# Nanobody designs against a Motiliproteus glutathione S-transferase N-terminal domain-containing protein

Target sequence: MKSVRRALGLGVSVLETLVPRNRKRTLKGLSLYHYPACPYCLRVRFAMHRLGVAVECRDIDRRRRWREQLEGEGGKVQVPCLRIAGGDGDVWLYESAAIVDYLQARAREEGR

Starting nanobody binder, numbered sequentially like the target: EVQLVESGGGLVQAGGSLRLSCVASGIDIESNLMAWYRQPPGNERDWVATIYRDSINYADSVKGRFTVSRDNAKNTLYLQMNSLEPEDTATYYCWDNKEKIWGQGTLVTVSS

Folding the sequences together gives this model.
């Protein structure tokens, strides 16, 4: 099961190489918790490619640290989840559609 | 003169309910990512819930008991807390992600 999920995530990674990376804008203060083959996570990653933005990705199946942070600090082990840097505490945004909408808004503000 | 002011905290018995309000002034919160946090006595601030547009997400510890809503006409964010437990005792804060500001907090004490 995990091998098939990783293969699908690798397919998205190949699509990422087809988008000019030198035009991507890194959105600061954002981290995406995901695993490669999660369908809702792929929706977010595909949207990032359409928008020309990059966000630090944290694979919860590859690093125990990321899963522990999502559970302990985010409050639930559910992906995709966007961690947004706040003042004293980070904001945890779940739901792929909401994450995509947020990234669109940030891309407009950052990209003009 | 951007402000968030929480209110509605108080002393309540276990199993009881409270509704917290966060009134915003100087900003329009309609499309903003907003969050509720809480800080138990002697502990760090914990994420409780996030609202962005129509997407609302809760920490597992409060899911099913707490409900977030927003009244755009009153520029107010609400947290309805039901089935309160002593572990819910904390100072509750609202936060606006766009302006990076906190309210002053409102204390909720749940007695057994």
């Amino acid at each position: 099961m995990k091998s098939v999920r990783r293969a699908l995530g690798l397919g998205v990674s190949v699509l990422e190489t087809l988008v000019p990376r030198n035009r991507k804008r890194t959105l600061k203060g954002l981290s995406l918790y995901h695993y490669p083959a999660c369908p809702y996570c792929l929706r977010v990653r595909f949207a990032m490619h359409r928008l020309g933005v990059a966000v630090e990705c944290r694979d919860i199946d590859r690093r125990r640290r990321w899963r522990e942070q999502l559970e302990g600090e985010g409050g639930k082990v559910q992906v995709p989840c966007l961690r947004i840097a706040g003042g004293d505490g980070d904001v945890w945004l779940y739901e792929s559609a909401a994450i995509v909408d947020y990234l669109q808004a940030r891309a407009r503000e950052e990209g003009r | 003169e951007v402000q968030l002011v929480e209110s509605g905290g108080g002393l309540v018995q276990a199993g009881g309910s409270l509704r917290l309000s966060c009134v915003a002034s100087g900003i329009d919160i309609e499309s903003n990512l907003m969050a509720w946090y809480r800080q138990p006595p002697g502990n760090e601030r914990d994420w409780v819930a996030t609202i962005y547009r129509d997407s609302i997400n809760y920490a597992d510890s409060v899911k099913g008991r707490f409900t977030v809503s927003r009244d755009n006409a009153k520029n107010t964010l609400y947290l309805q807390m039901n089935s309160l437990e002593p572990e819910d005792t904390a100072t509750y804060y609202c936060w606006d992600n766009k302006e990076k500001i906190w309210g002053q907090g409102t204390l909720v004490t749940v007695s057994s």

All structures and changes in binding described here were computed from models, not measured.

Design 1. Swapping L33A, Y58R, A59L and K100R into the starting binder gave a large predicted loss. No reliable complex emerged. L33 in CDR1 had rested against target V91, L93 and Y102, while the other positions only grazed the target. Alanine may have left that hydrophobic patch uncovered, although no swap was tested alone.

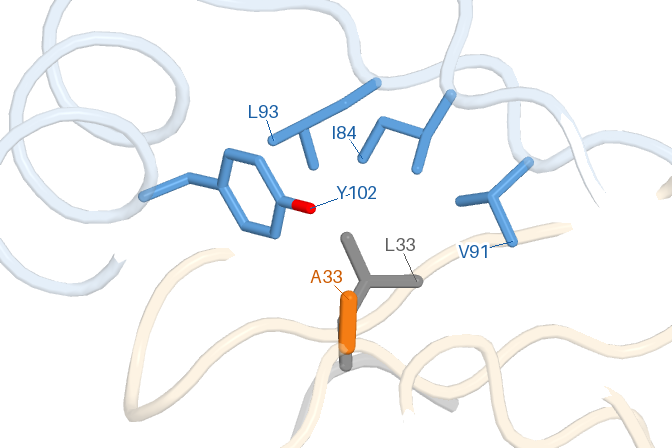
L33A near target V91, L93 and Y102, with the old side chain gray, the new one orange and target residues blue. Only one of the repeated predictions is pictured each time, with dashes for its possible hydrogen bonds; the text follows the consensus of the predictions, so the two can differ.

Design 2. With L33N, T50S, N57Q and N97L, computed binding fell far below that of the start. The binding mode became uncertain. Binder T50, N57 and N97 had hydrogen-bonded to the target's W92 backbone, Y94 backbone and Y102, respectively. Leucine's side chain could not form such a bond, and polar asparagine seemed ill suited to the hydrophobic surroundings of position 33.

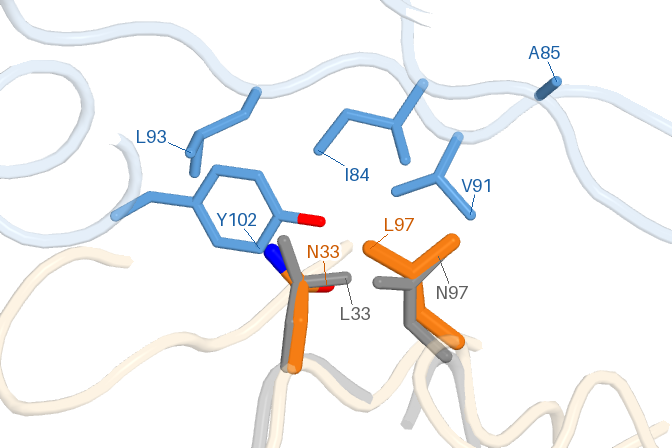
N97L and L33N overlaid on the earlier pose, near target V91, L93 and Y102.

Design 3. S55A, N97D and K100R increased predicted affinity, and this design became the current lead. In CDR2, A55 settled against target E95, which serine had only brushed. In CDR3, D97 kept the hydrogen bond to target Y102 and added packing, while R100 bonded to the backbone of target loop residues A85 and G86. Elsewhere, binder W47 gained packing on target V91 and binder K63 bonded to the target's G75 backbone. Binder L33 lost target L93, and binder Y37 lost its bonds to target D90 and V91. The swaps' separate contributions were unresolved.

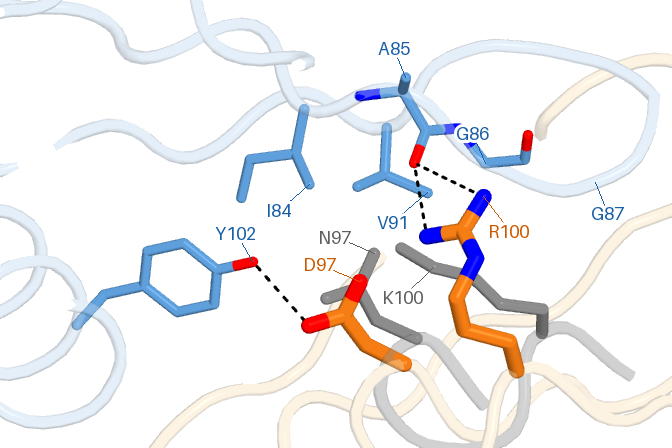
N97D and K100R with target A85, G86 and Y102.

Design 4. The predicted effect of D28I was negative, and it was not kept. Neither residue at this CDR1 position made steady target contact. The binder's W47, K63, L33 and Y37 contacts reverted to their pattern before design 3, but no direct interaction explained the loss.

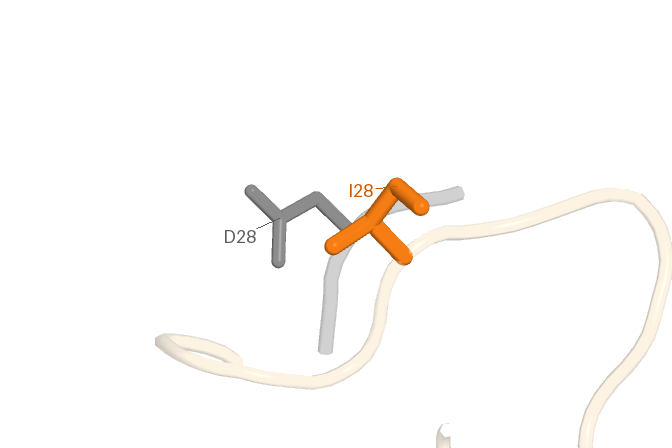
D28I, with no target residue close enough to draw.

Design 5. The modelled interface improved with I56T and N57S, and both CDR2 swaps entered the current lead. Position 56 made no steady contact before or after. S57 retained asparagine's packing and backbone hydrogen bond at target Y94 and added a bond to the target's W92 backbone, as did binder T50. A short hydroxyl side chain plausibly suited this strand edge, though T56 may also have contributed.

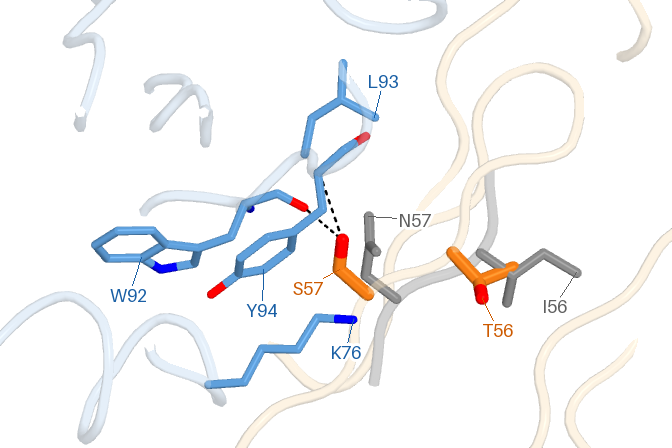
N57S and I56T with target W92, L93 and Y94.

Design 6. L33I, A35V and Y52D lowered predicted affinity sharply. The model could not place this binder reliably. In the current lead, Y52 in CDR2 lay across target L93 and the helix residues A98, D101 and Y102. Aspartate removed the ring and would have brought negative charge near D101. Branching at binder positions 33 and 35, beside target Y102 and V91, may also have fitted poorly.

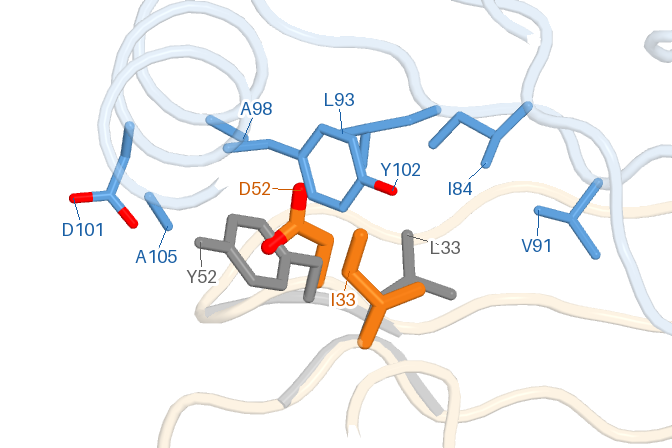
Y52D and L33I overlaid on the earlier pose, near target L93, A98, D101 and Y102.

Design 7. Combining L33Y, Y52I, R53K and Y58W produced a large predicted loss. No dependable pose remained. Binder R53 had formed a salt bridge with target D101, and lysine preserved the necessary charge. Reshaping positions 33 and 52, both against target Y102, therefore seemed a likelier cause, though this was not isolated.

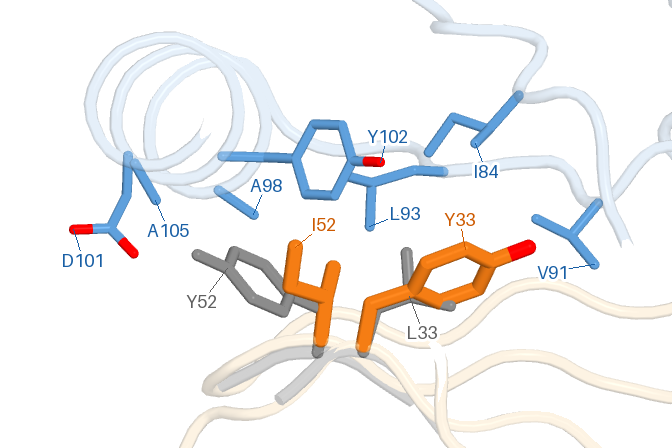
Y52I and L33Y overlaid on the earlier pose, near target L93, D101 and Y102.

Design 8. Computed binding went up with E99T, which joined the current lead. Neither side chain at this CDR3 position touched the target steadily, so contacts did not explain the gain. Removing negative charge near a target surface rich in acidic residues was one possible reason.

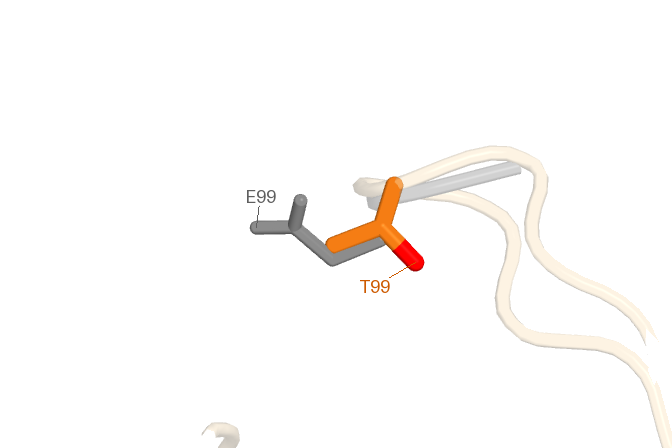
E99T, with no target residue within drawing range.

Design 9. With L33V and R100D, the modelled interface deteriorated severely. The binder's placement became doubtful. Valine had less reach than leucine toward target Y102, and aspartate could not donate the hydrogen bonds that arginine had made to the target's A85 and G86 backbone. Either swap could have been responsible.

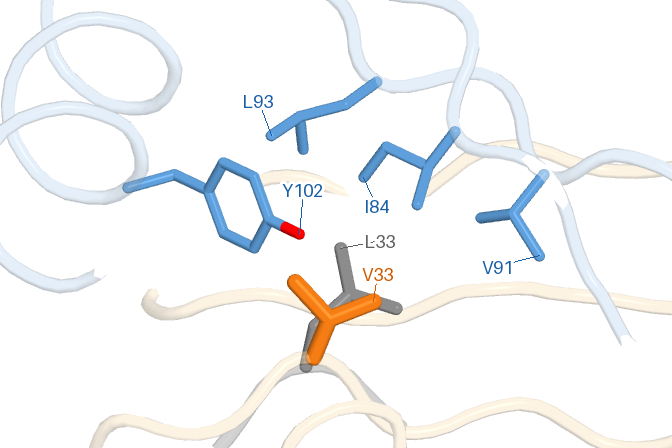
L33V near target V91, L93 and Y102.

Design 10. L33D, Y52W, Y58F and D97Y had a strongly negative predicted effect. No convincing complex formed. Binder positions 33, 52 and 97 had all packed against target Y102, so a new charge and larger rings probably disrupted a closely fitted site. Binder Y58 had only skimmed target G74 and G75.

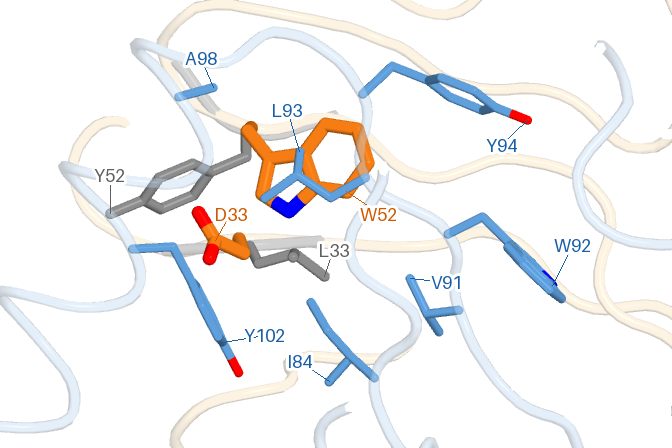
Y52W and L33D overlaid on the earlier pose, near target L93, A98 and Y102.

Design 11. S57W alone sent computed binding steeply down. It left no trustworthy pose. In the current lead, serine bonded to the target's W92 backbone and nestled against target Y94. Tryptophan lacked the hydroxyl and was probably too bulky for a position that had accommodated serine and asparagine.

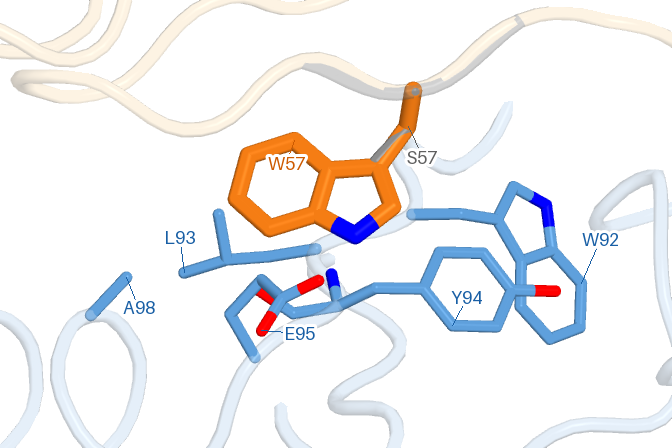
S57W overlaid on the earlier pose, near target W92, L93 and Y94.

Design 12. Predicted affinity decreased greatly with R53W, A55V, S57R and R100M. The model found no settled arrangement. The swaps removed the binder groups that had paired with target D101 and the A85–G86 backbone, and enlarged the small residues against target E95 and Y94. Crowding at position 57 would have been consistent with design 11.

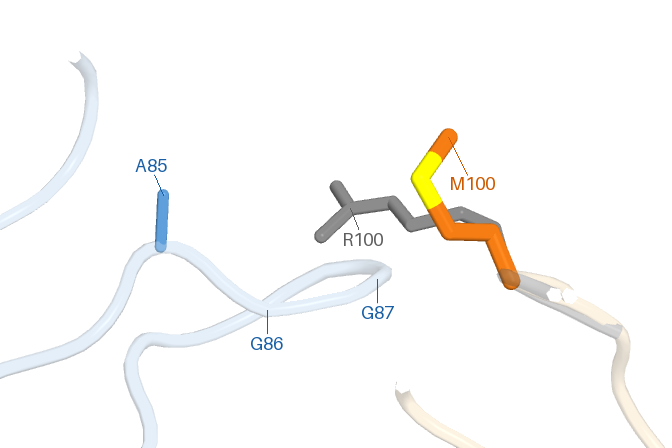
R100M overlaid on the earlier pose, near target A85, G86 and G87.

Design 13. K98R left computed binding essentially unchanged, and the current lead stood. At this CDR3 position, arginine and lysine each formed a salt bridge with E109 on the target helix, suggesting that either positive side chain served. Binder W47 lost its packing on target G74.

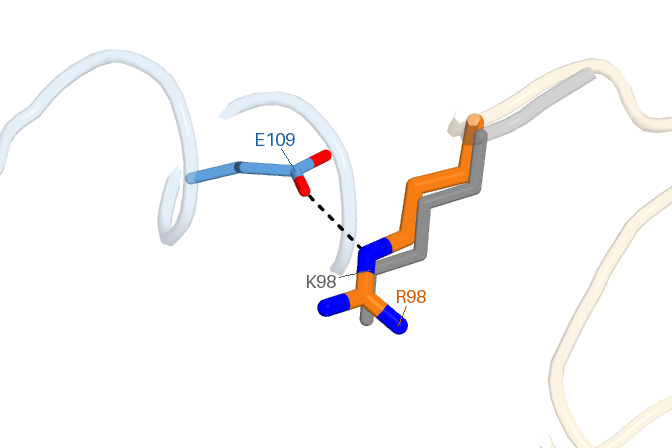
K98R with target E109.

Design 14. L33N, T50I and R53N brought a large predicted loss. The complex could not be modelled with confidence. Asparagine replaced both the leucine against target Y102 and the charge paired with target D101, and either change may have been costly. Isoleucine added bulk at binder position 50, which by then only lightly touched target V91 and W92.

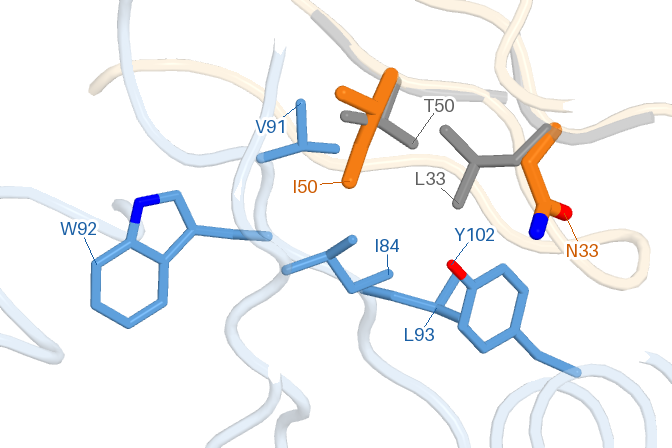
L33N and T50I overlaid on the earlier pose, near target V91, W92 and Y102.

Design 15. Under Y52F, R53M and S57R, the modelled interface deteriorated markedly. No reliable binding mode was found. Phenylalanine kept the ring that had covered target L93 and the adjacent helix, but methionine could not form a salt bridge with target D101, and arginine probably crowded target Y94. The importance of the binder's Y52 hydroxyl remained unknown.

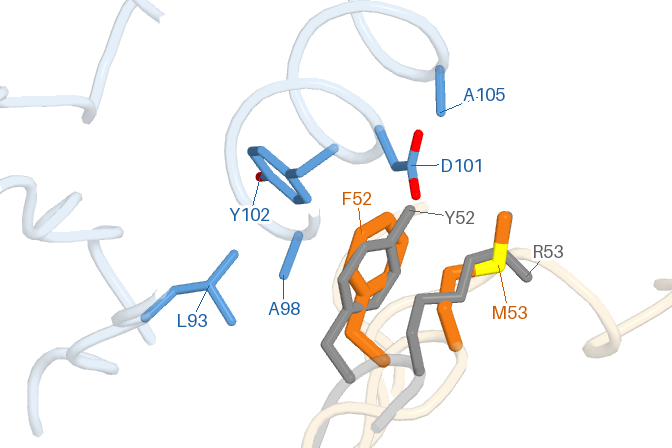
Y52F and R53M near target L93, A98, D101 and Y102.

Design 16. I29V, M34I, Y58H and K98R gave a predicted gain, and all were kept. CDR1 positions 29 and 34 still made no steady target contact, and H58, like tyrosine, only grazed target G74 and G75. R98 added packing to the salt bridge with target E109. Binder Y37 gained packing on target D88, while binder W47 lost target G74. Because K98R alone had been neutral, the gain probably involved the other swaps, in ways the contacts left unclear.

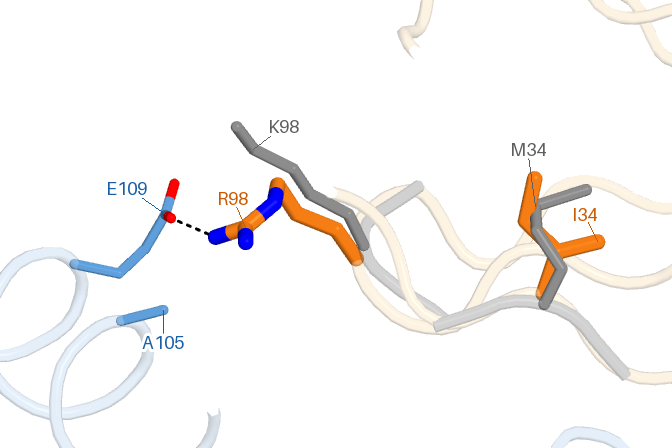
K98R and M34I with target A105 and E109.

Design 16 was the best overall, with a confidently modelled interface and far stronger predicted binding than the start. It carried I29V, M34I, S55A, I56T, N57S, Y58H, N97D, K98R, E99T and K100R.

Final binder sequence: EVQLVESGGGLVQAGGSLRLSCVASGIDVESNLIAWYRQPPGNERDWVATIYRDATSHADSVKGRFTVSRDNAKNTLYLQMNSLEPEDTATYYCWDDRTRIWGQGTLVTVSS

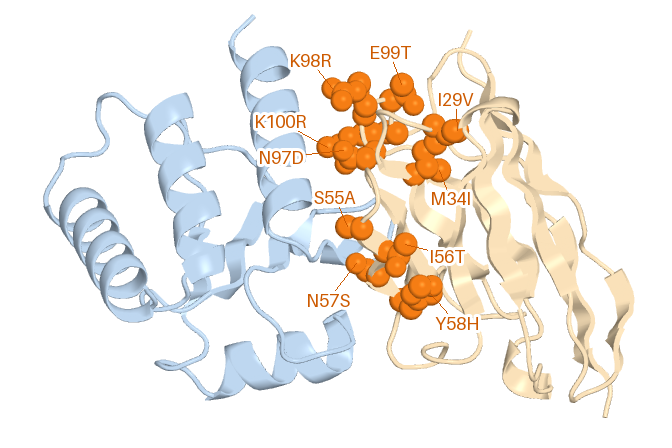
The whole final complex, with the target pale blue, the binder pale orange and side chains that differ from the start as orange spheres.

The predictions favored a binder that covered the target's V91–L93 strand and the neighbouring helix with hydrophobic and aromatic side chains. Binder Y52 spanned target L93, A98, D101 and Y102, binder L33 and D97 flanked Y102, and binder W47 and T50 lay on V91. Positive binder residues matched the target's acids: R45 with D88, R53 with D101, and arginine or lysine at 98 with E109. Binder Y37, W95 and W102 held the target's G86–G89 loop, although these positions were never varied. Small residues were preferred at binder positions 55 and 57, with serine at 57 bonding to the target's W92 backbone. R100 was retained, but its backbone bonds were not steady features of the final model.

The clearest thing to avoid was bulk at binder position 57. Isoleucine at 28 also lowered predicted affinity, despite making no steady contact. Every design that replaced binder L33, Y52 or R53 suffered a large predicted loss, but always alongside other swaps, so the predictions favored keeping these residues without showing that each was indispensable.